# Antibody Fv variants against a phage protein

The target is a phage protein, or one domain of it, with this sequence: MDELVQDFKDMEKIDHTSEDSYIEKLLKRSYEKLQRDYGKFDIDKNLIGRELVLNRARYAYQDLLEYFNENYRVDLIDFGISLVEVEDDEETI

The starting Fv, numbered sequentially along each chain, is: VH: QITLKESGPTLVKPTQTLTLTCTVSGFSLTEYEVHWIRQPPGKALEWLGVIDPDGKTTYNAAFMSRLTITKDNSKNQVVLTMNNMDPVDTATYYCARGDGQIDGFDYWGQGTLVTVSS VL: DIQMTQSPSSLSASVGDRVTITCKASQDVYKLLAWYQQKPGKAPKLLIYDARNRQTGVPDRFSGSGYGTDFTFTISSLQPEDIATYFCQQYLSDEYTFGQGTKLEIK

Folding the sequences together gives this model.
Amino acid sequence: MDELVQDFKDMEKIDHTSEDSYIEKLLKRSYEKLQRDYGKFDIDKNLIGRELVLNRARYAYQDLLEYFNENYRVDLIDFGISLVEVEDDEETI
Amino acid sequence: QITLKESGPTLVKPTQTLTLTCTVSGFSLTEYEVHWIRQPPGKALEWLGVIDPDGKTTYNAAFMSRLTITKDNSKNQVVLTMNNMDPVDTATYYCARGDGQIDGFDYWGQGTLVTVSS
Amino acid sequence: DIQMTQSPSSLSASVGDRVTITCKASQDVYKLLAWYQQKPGKAPKLLIYDARNRQTGVPDRFSGSGYGTDFTFTISSLQPEDIATYFCQQYLSDEYTFGQGTKLEIK
Repeated sequence: MDELVQDFKDMEKIDHTSEDSYIEKLLKRSYEKLQRDYGKFDIDKNLIGRELVLNRARYAYQDLLEYFNENYRVDLIDFGISLVEVEDDEETI
Repeated sequence: QITLKESGPTLVKPTQTLTLTCTVSGFSLTEYEVHWIRQPPGKALEWLGVIDPDGKTTYNAAFMSRLTITKDNSKNQVVLTMNNMDPVDTATYYCARGDGQIDGFDYWGQGTLVTVSS
Repeated sequence: DIQMTQSPSSLSASVGDRVTITCKASQDVYKLLAWYQQKPGKAPKLLIYDARNRQTGVPDRFSGSGYGTDFTFTISSLQPEDIATYFCQQYLSDEYTFGQGTKLEIK
């Protein structure tokens, strides 16, 4: 989580720590939401999911969250499909 | 239909241990966190603690020396244990589901009144 | 801990009135504030999250506003079924805290 907060701050060009608790909350929300909608994934191993978590949190930070799904629609669909394909491969040998 | 229901004793003597069980239906304890909140008569709600999908617990610092929250995912049960009860602990105890997207409590149990008295 | 102070403690109003309840946090909670309705003998119900977003199924007459430390909850036109206690909750901190509540009655 600390590394994810730092990546967020780098993307938003934030150089202070006064909002770190707020940023962490937004990132946790985004991760839980994406897992709810598309399936469980490891944020440290799934780089596509990690980027979606970061960008969803950035939209929330900018008060633009209502535009996230539309702007990322194709990426979200592809992400969801990729998680289903991984589950199928793990079940079949 | 999502439901939560608190069960356990309604009367406890001072110094005894309270054990309450929250039985959930309509969602998985592997996907949602469950919180315990209490409301003393005529007073504000007090958050007690949470157990998350992975079994990690966080407690209110004011109560953490007396609280344990555990769960059994297969039985759909979350258990609150509170040691060394005192008359000031008399309250209605709720369990509630946490939604990670909004961090509010979107579904609550009906609550159970626990009276601590000699 | 972040303390939440509500005012007023109780309020009487007529059907159709505009009702306003305020909540003040002891420190900046940004937009991380919810409003609940608790009808007599019932569990709380979430109405507003993140200061101003209505939960699904909540009527348009309920609204919230504010950022930082000062928050307002409004019922634009009071209905008979709105008799309840209303309270705020912050969730910036993992140790969630609640306002003491505002008891709303119909004249």

Every structure and outcome here reflects how a prediction model sees the interface, and none is a laboratory measurement.

## VL D50Y and Y91H

Problem: VL Asp50 forms a salt bridge with target Arg29, and VL Tyr91 makes a backbone hydrogen bond to target Lys25. What do D50Y and Y91H do together?

Solution: The pair is predicted to diminish binding and is dropped. The mutant cannot be placed reliably on the target. Losing the charge that pairs with Arg29 is a plausible cause, though neither change is isolated.

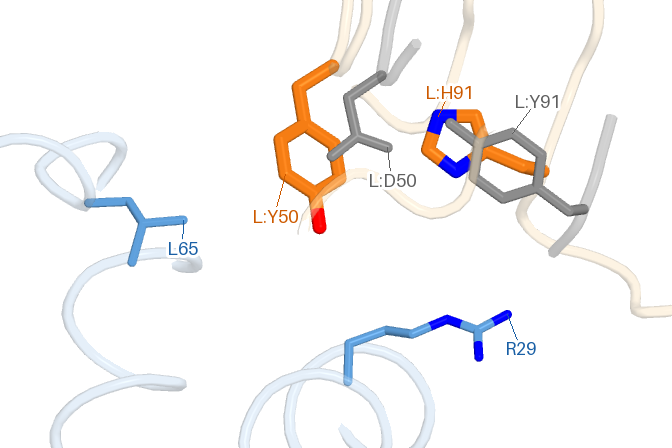
VL Y91H and D50Y with target Arg29 and Leu65, showing old side chains in gray, new ones in orange and target residues in blue. Each close-up shows one of several predicted models, with close polar atoms joined by dashes; the text goes by what most predictions agree on, which may be fewer bonds.

## VH D99S

Problem: VH Asp99 makes a salt bridge to target Arg36. How does the uncharged D99S mutant fare?

Solution: Predicted binding is about the same, so the parent sequence stays. Ser99 has no stable contact with the target, which suggests that this salt bridge contributes little.

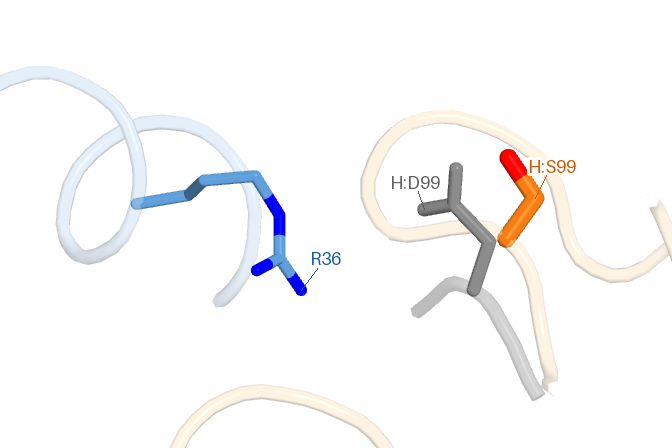
VH D99S with target Arg36.

## VL L92I

Problem: VL Leu92 rests against target Ser21 and Tyr22. What happens when L92I moves the side chain's branch point?

Solution: The change is predicted to be neutral and is not kept. Ile92 leaves Ser21 but still meets Tyr22, whose ring seems to accept either aliphatic shape.

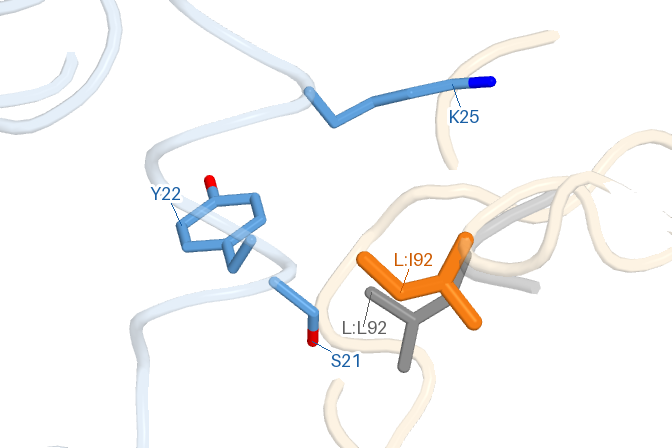
VL L92I with target Ser21, Tyr22 and Lys25.

## VH E33Y, G100Y and D103G

Problem: In VH, Glu33 has no stable target contact, Gly100 grazes target Arg29, Glu32 and Arg36, and Asp103 forms salt bridges with target Lys25 and Arg29. What follows from E33Y, G100Y and D103G?

Solution: Together they are predicted to boost binding, and this mutant becomes the parent sequence. VH Tyr33 hydrogen-bonds to target Glu32, while VH Tyr100 lies against target Lys28, Arg29 and Glu32 and makes a backbone hydrogen bond to Arg29. VH Gly103 only skims that arginine, and the VH Gln101 backbone loses its bond to it. The added contact along the helix probably outweighs the lost salt bridges, but no single change can be credited.

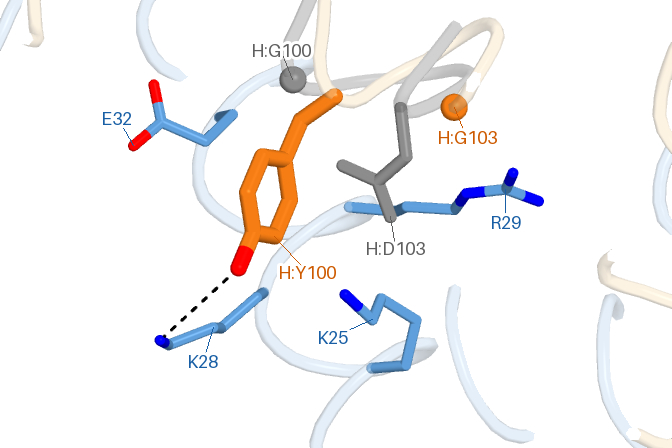
VH G100Y and D103G with target Lys25, Lys28, Arg29 and Glu32.

## VL D50W

Problem: VL Asp50 pairs with target Arg29. What is the effect of D50W alone?

Solution: It is predicted to be strongly deleterious, so Asp50 stays. No dependable binding pose emerges. Tryptophan removes the negative charge and adds considerable bulk, and either could disturb the fit around Arg29.

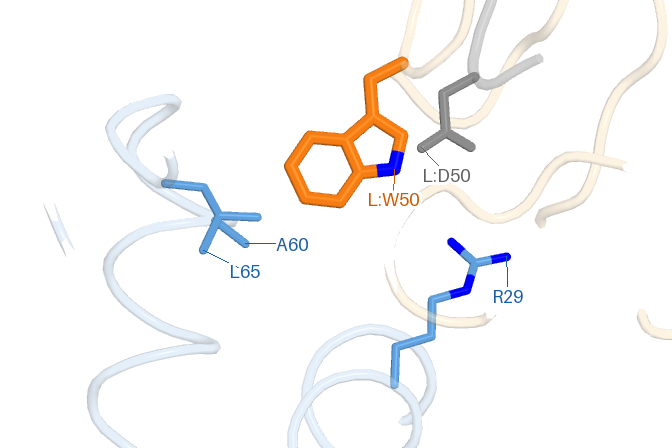
VL D50W with target Arg29, Ala60 and Leu65.

## VH Y32F

Problem: VH Tyr32 lies against target Arg36. What does removing its hydroxyl through Y32F do?

Solution: The prediction is neutral, and the parent sequence is unchanged. Phe32 meets Arg36 too, so the hydroxyl appears unimportant.

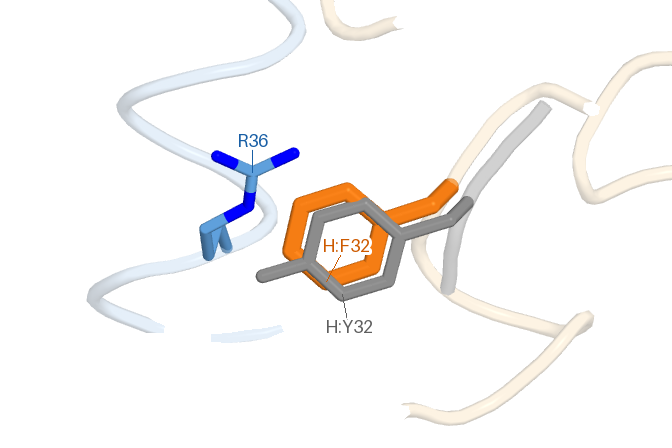
VH Y32F with target Arg36.

## VL K31L, Y91Q and L92E

Problem: In VL, Lys31 brushes target Tyr22, Tyr91 makes a backbone hydrogen bond to target Lys25, and Leu92 sits against target Ser21 and Tyr22. How do K31L, Y91Q and L92E perform?

Solution: They are predicted to diminish binding sharply and are discarded. Leu31 grazes target Tyr22 and Asp63, and Gln91 keeps the backbone bond. Glu92 hydrogen-bonds to Ser21 and, through its backbone, to Lys25, but gives up the packing on Tyr22. VL Asp94 also loses its salt bridge to Lys25. The new polar contacts may be poor compensation for these losses.

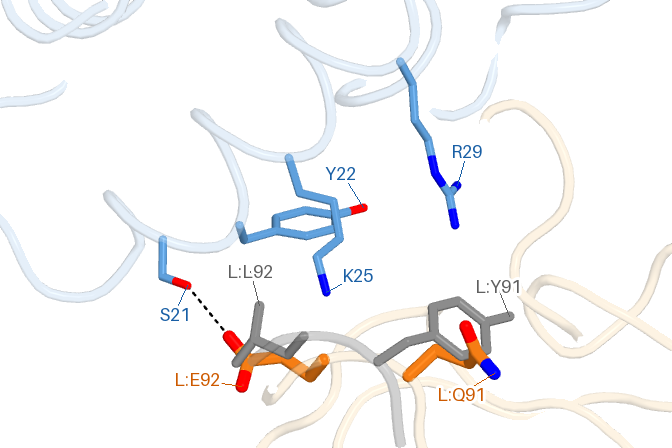
VL L92E and Y91Q with target Ser21, Tyr22, Lys25 and Arg29.

## VH E31D and Q101E with VL Y30H

Problem: VH Glu31 makes a backbone hydrogen bond to target Arg36. VH Gln101 bonds to the backbone of target Arg29 and touches Lys33, while VL Tyr30 covers target Glu19 and Tyr22. What comes of E31D, Q101E and Y30H?

Solution: The combination is predicted to be neutral and is not adopted. VH Asp31 keeps the backbone bond, VH Glu101 trades the glutamine's contacts for a salt bridge with target Arg56, and VL His30 packs against Tyr22 alone. Gains and losses may roughly cancel.

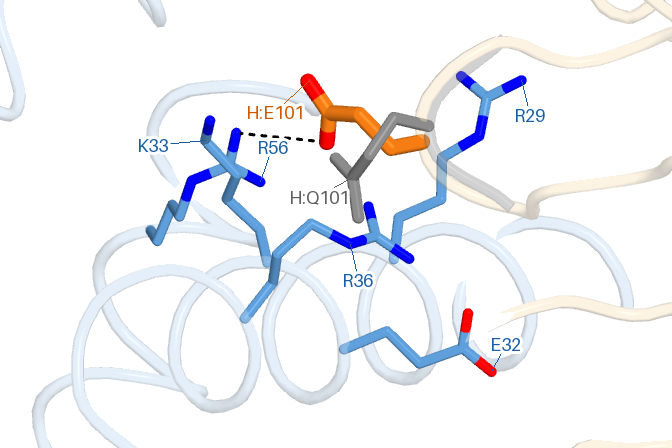
VH Q101E with target Arg29, Lys33 and Arg56.

## VH Y32R with VL Y30F

Problem: VH Tyr32 contacts target Arg36, and VL Tyr30 contacts target Glu19 and Tyr22. What happens with Y32R and Y30F?

Solution: This pair is predicted to be beneficial, and both changes enter the parent sequence. VL Phe30 keeps the tyrosine's packing partners. VH Arg32 lies against Arg36 despite their like charges, and VL Arg52 loses its salt bridge with target Asp63. These contacts do not explain the gain.

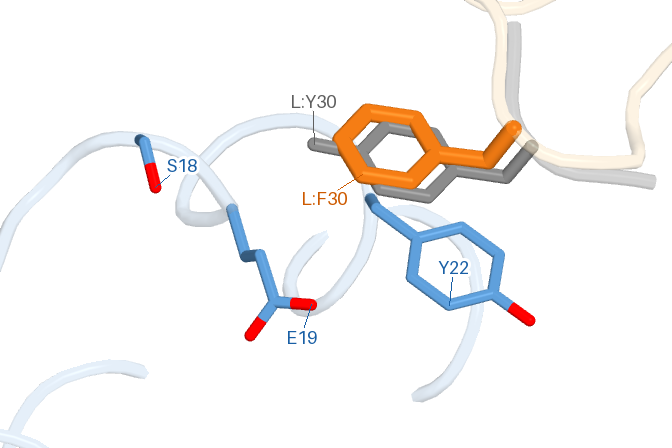
VL Y30F with target Ser18, Glu19 and Tyr22.

## VH Y33F and D99S with VL Y96F

Problem: VH Tyr33 packs against and hydrogen-bonds to target Glu32, VH Asp99 pairs with target Arg36, and VL Tyr96 skims target Lys25. How does a mutant with Y33F, D99S and Y96F compare?

Solution: Binding is predicted to stay about level, so the parent sequence stands. VH Phe33 and Ser99 only brush the target, and VL Phe96 makes no lasting contact. VH Gln101 gains a backbone hydrogen bond to target Glu32, and VL Arg52 pairs with target Asp63 again, which may offset the losses.

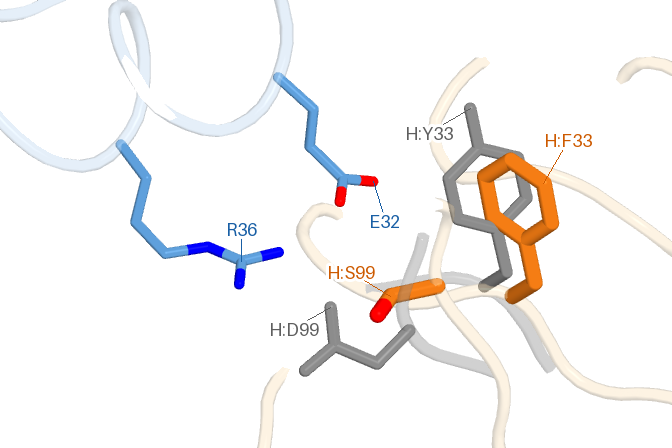
VH D99S and Y33F with target Glu32 and Arg36.

## VH Y100I

Problem: VH Tyr100 lies against target Lys28, Arg29 and Glu32, with a backbone hydrogen bond to Arg29. What does Y100I do?

Solution: Isoleucine is predicted to boost binding and is carried forward. It keeps the same partners and backbone bond, so the contacts alone do not account for the difference. A compact, branched side chain may simply fit better against the aliphatic stems of these charged residues.

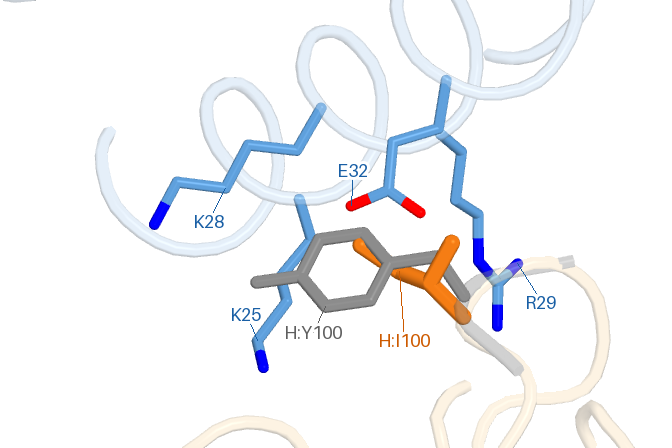
VH Y100I with target Lys25, Lys28, Arg29 and Glu32.

## VH Q101E with VL V29I and F30Y

Problem: VH Gln101 bonds to the backbone of target Arg29 and packs against Arg29 and Lys33. VL Val29 has no stable target contact, and VL Phe30 covers target Glu19 and Tyr22. What results from Q101E, V29I and F30Y?

Solution: The set is predicted to be highly deleterious and is rejected. VH Glu101 pairs with target Arg56, VL Arg52 pairs with target Asp63, and VL Tyr30 adds a hydrogen bond to the backbone of target Ser18. VL Ile29 makes no stable contact. However, VH Ile100 loses its packing on target Lys28, as does VL Leu92 on target Tyr22. That packing may matter more than the added polar contacts.

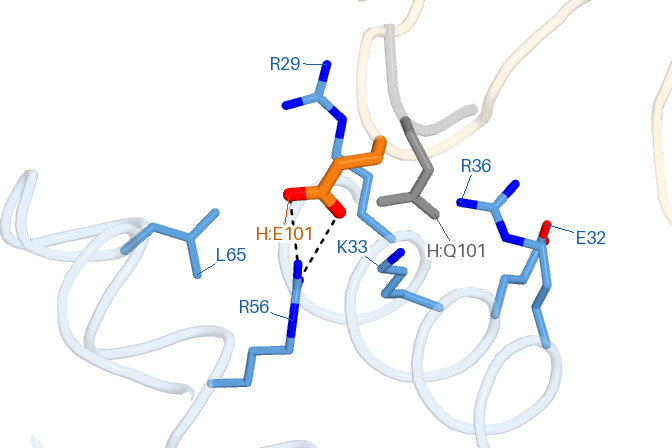
VH Q101E with target Arg29, Lys33, Arg56 and Leu65.

## VH D99N and I102M

Problem: VH Asp99 forms a salt bridge with target Arg36, and VH Ile102 lightly touches target Arg29. What is the effect of D99N and I102M?

Solution: They are predicted to diminish binding, and neither is kept. Asn99 has no stable contact, and Met102 still only grazes Arg29. VH Tyr33 loses its hold on target Glu32, which now hydrogen-bonds to VH Gln101. Since serine is tolerated at VH position 99, the missing salt bridge alone is an unlikely cause, and a local rearrangement may contribute.

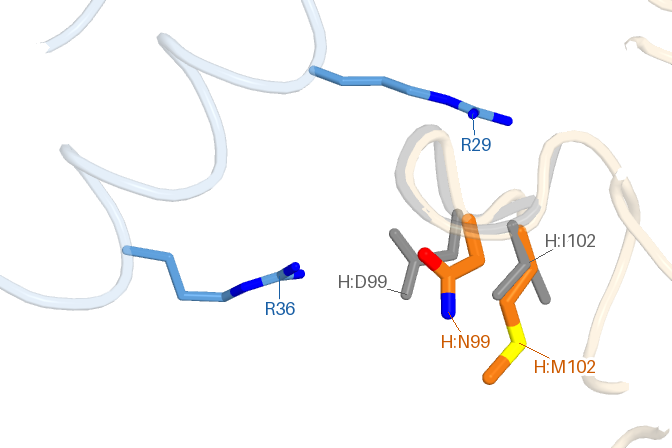
VH D99N and I102M with target Arg29 and Arg36.

## VH R32K with VL K31V

Problem: VH Arg32 sits near the like-charged target Arg36, and VL Lys31 brushes target Tyr22 and Asp63. How do R32K and K31V fare?

Solution: The mutant is predicted to be deleterious and is set aside. VH Lys32 remains near Arg36, and VL Val31 brushes only Tyr22. Such small contact differences offer no clear explanation.

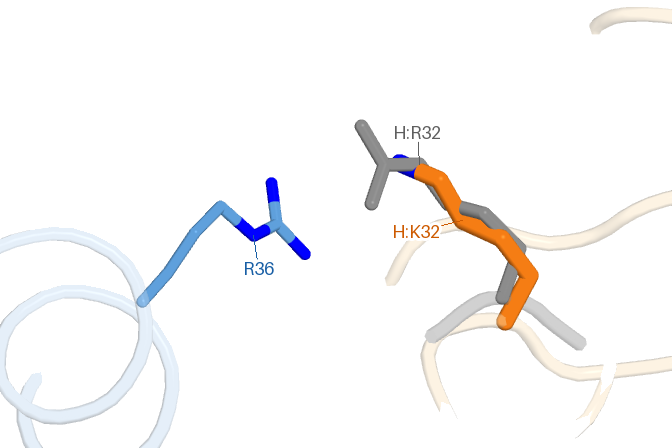
VH R32K with target Arg36.

## VH Q101Y with VL D50T and D94F

Problem: VH Gln101 contacts target Arg29 and Lys33, while VL Asp50 and Asp94 pair with target Arg29 and Lys25, respectively. What do Q101Y, D50T and D94F bring?

Solution: They are predicted to diminish binding greatly, leaving the parent sequence in place. The modelled pose is too uncertain to assign contacts. Removing acidic partners from the basic helix is a likely cause, though the bulkier VH Tyr101 may also matter.

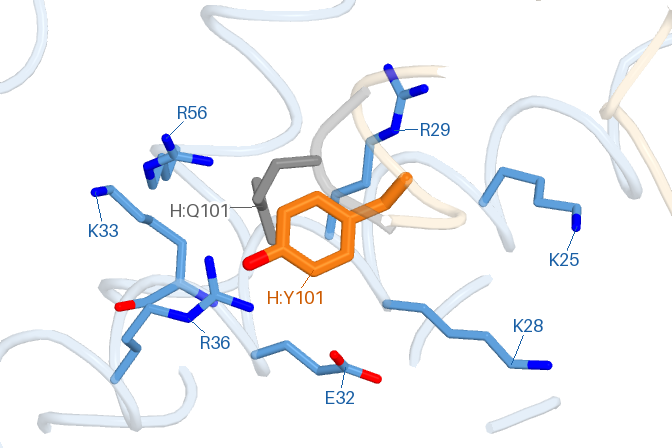
VH Q101Y, overlaid on the parent sequence's pose, with target Arg29, Glu32, Lys33 and nearby residues.

## VL F30Y and D50Q

Problem: VL Phe30 rests on target Glu19 and Tyr22, and VL Asp50 pairs with target Arg29. What happens with F30Y and D50Q?

Solution: Predicted binding is much diminished, and both changes are dropped. The mutant has no well-defined pose. Glutamine can hydrogen-bond but cannot replace aspartate's charge, an explanation consistent with the other VL Asp50 mutants. A contribution from F30Y cannot be excluded.

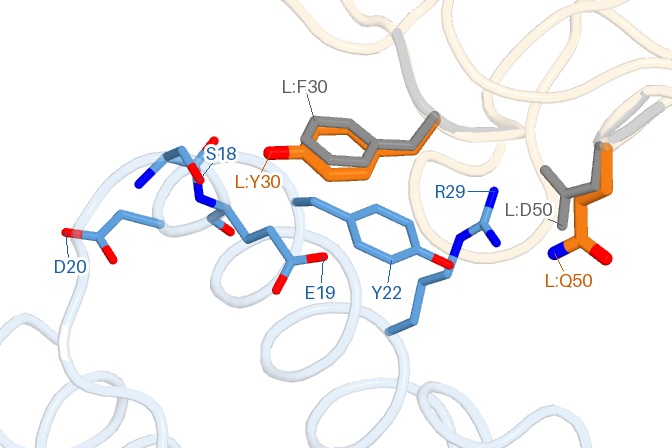
VL F30Y and D50Q, overlaid on the parent sequence's pose, with target Ser18, Glu19, Asp20, Tyr22 and Arg29.

## VL F30L

Problem: The ring of VL Phe30 lies against target Glu19 and Tyr22. How does the aliphatic F30L mutant compare?

Solution: This single change is predicted to be severely deleterious, so Phe30 stays. The Fv cannot be positioned with confidence. Tyrosine, histidine and phenylalanine all pack against Tyr22, which suggests that this site needs a flat ring and that hydrophobicity alone is insufficient.

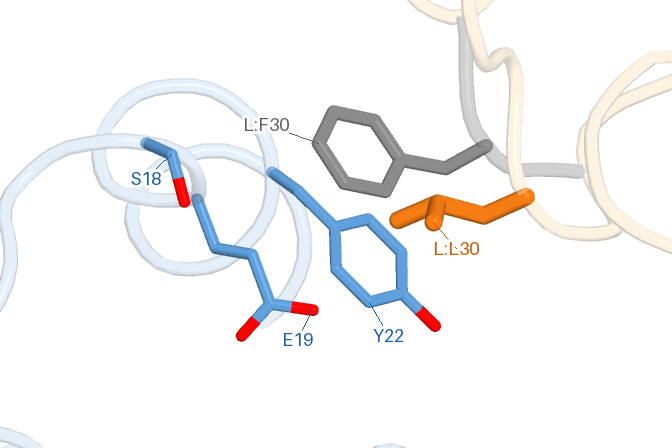
VL F30L with target Ser18, Glu19 and Tyr22.

## VH Q101E and F105L

Problem: VH Gln101 bonds to the backbone of target Arg29 and packs against Arg29 and Lys33, while VH Phe105 has no stable target contact. What follows from Q101E and F105L?

Solution: The pair is predicted to diminish binding and is not kept. Glu101 still touches Lys33 and pairs with target Arg56, and Leu105 makes no stable contact. VL Leu92 loses its packing on target Tyr22, and VL Asp94 loses its salt bridge to target Lys25. Because Q101E also occurs in a neutral mutant, its effect may depend on context, and F105L could shift how VH and VL sit together.

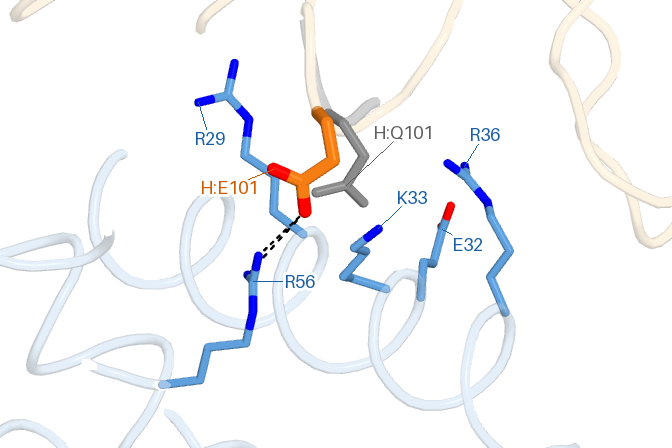
VH Q101E with target Arg29, Glu32, Lys33, Arg36 and Arg56.

## The resulting design

The best design overall carries VH Y32R, E33Y, G100I and D103G with VL Y30F. It is predicted to bind far better than the starting Fv, and its interface is modelled with confidence.

Its sequence is: VH: QITLKESGPTLVKPTQTLTLTCTVSGFSLTERYVHWIRQPPGKALEWLGVIDPDGKTTYNAAFMSRLTITKDNSKNQVVLTMNNMDPVDTATYYCARGDIQIGGFDYWGQGTLVTVSS VL: DIQMTQSPSSLSASVGDRVTITCKASQDVFKLLAWYQQKPGKAPKLLIYDARNRQTGVPDRFSGSGYGTDFTFTISSLQPEDIATYFCQQYLSDEYTFGQGTKLEIK

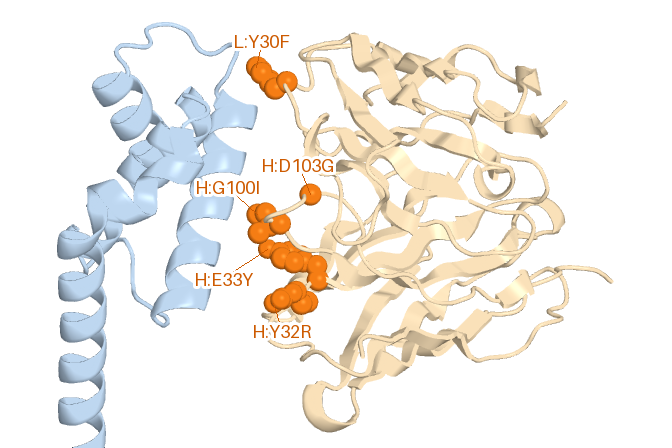
The whole final complex, with the target in pale blue, the binder in pale orange and side chains that differ from the start as orange spheres.

## What this target wants from a binder

The predictions favor aspartates at VL positions 50 and 94, facing target Arg29 and Lys25. The evidence is strongest for Asp50, since every mutant that replaces it fares worse, whereas Asp94 is never changed alone. Other salt bridges seem dispensable: VH Asp99 can become serine, and the best design lacks VH Asp103.

They also favor close packing. Target Tyr22 is best served by an aromatic ring at VL position 30 and leucine or isoleucine at VL position 92, with the untested VL Leu32 alongside. Against target Lys28, Arg29 and Glu32, isoleucine is preferred to tyrosine at VH position 100. VH Tyr33 and Gln101 add hydrogen bonds there, although each is replaced in a neutral combination. VH Arg32 belongs to the best design, but its role is unexplained.

The predictions argue against uncharged residues at VL position 50, leucine at VL position 30, and combinations that gain polar contacts while giving up packing on target Tyr22 or Lys28.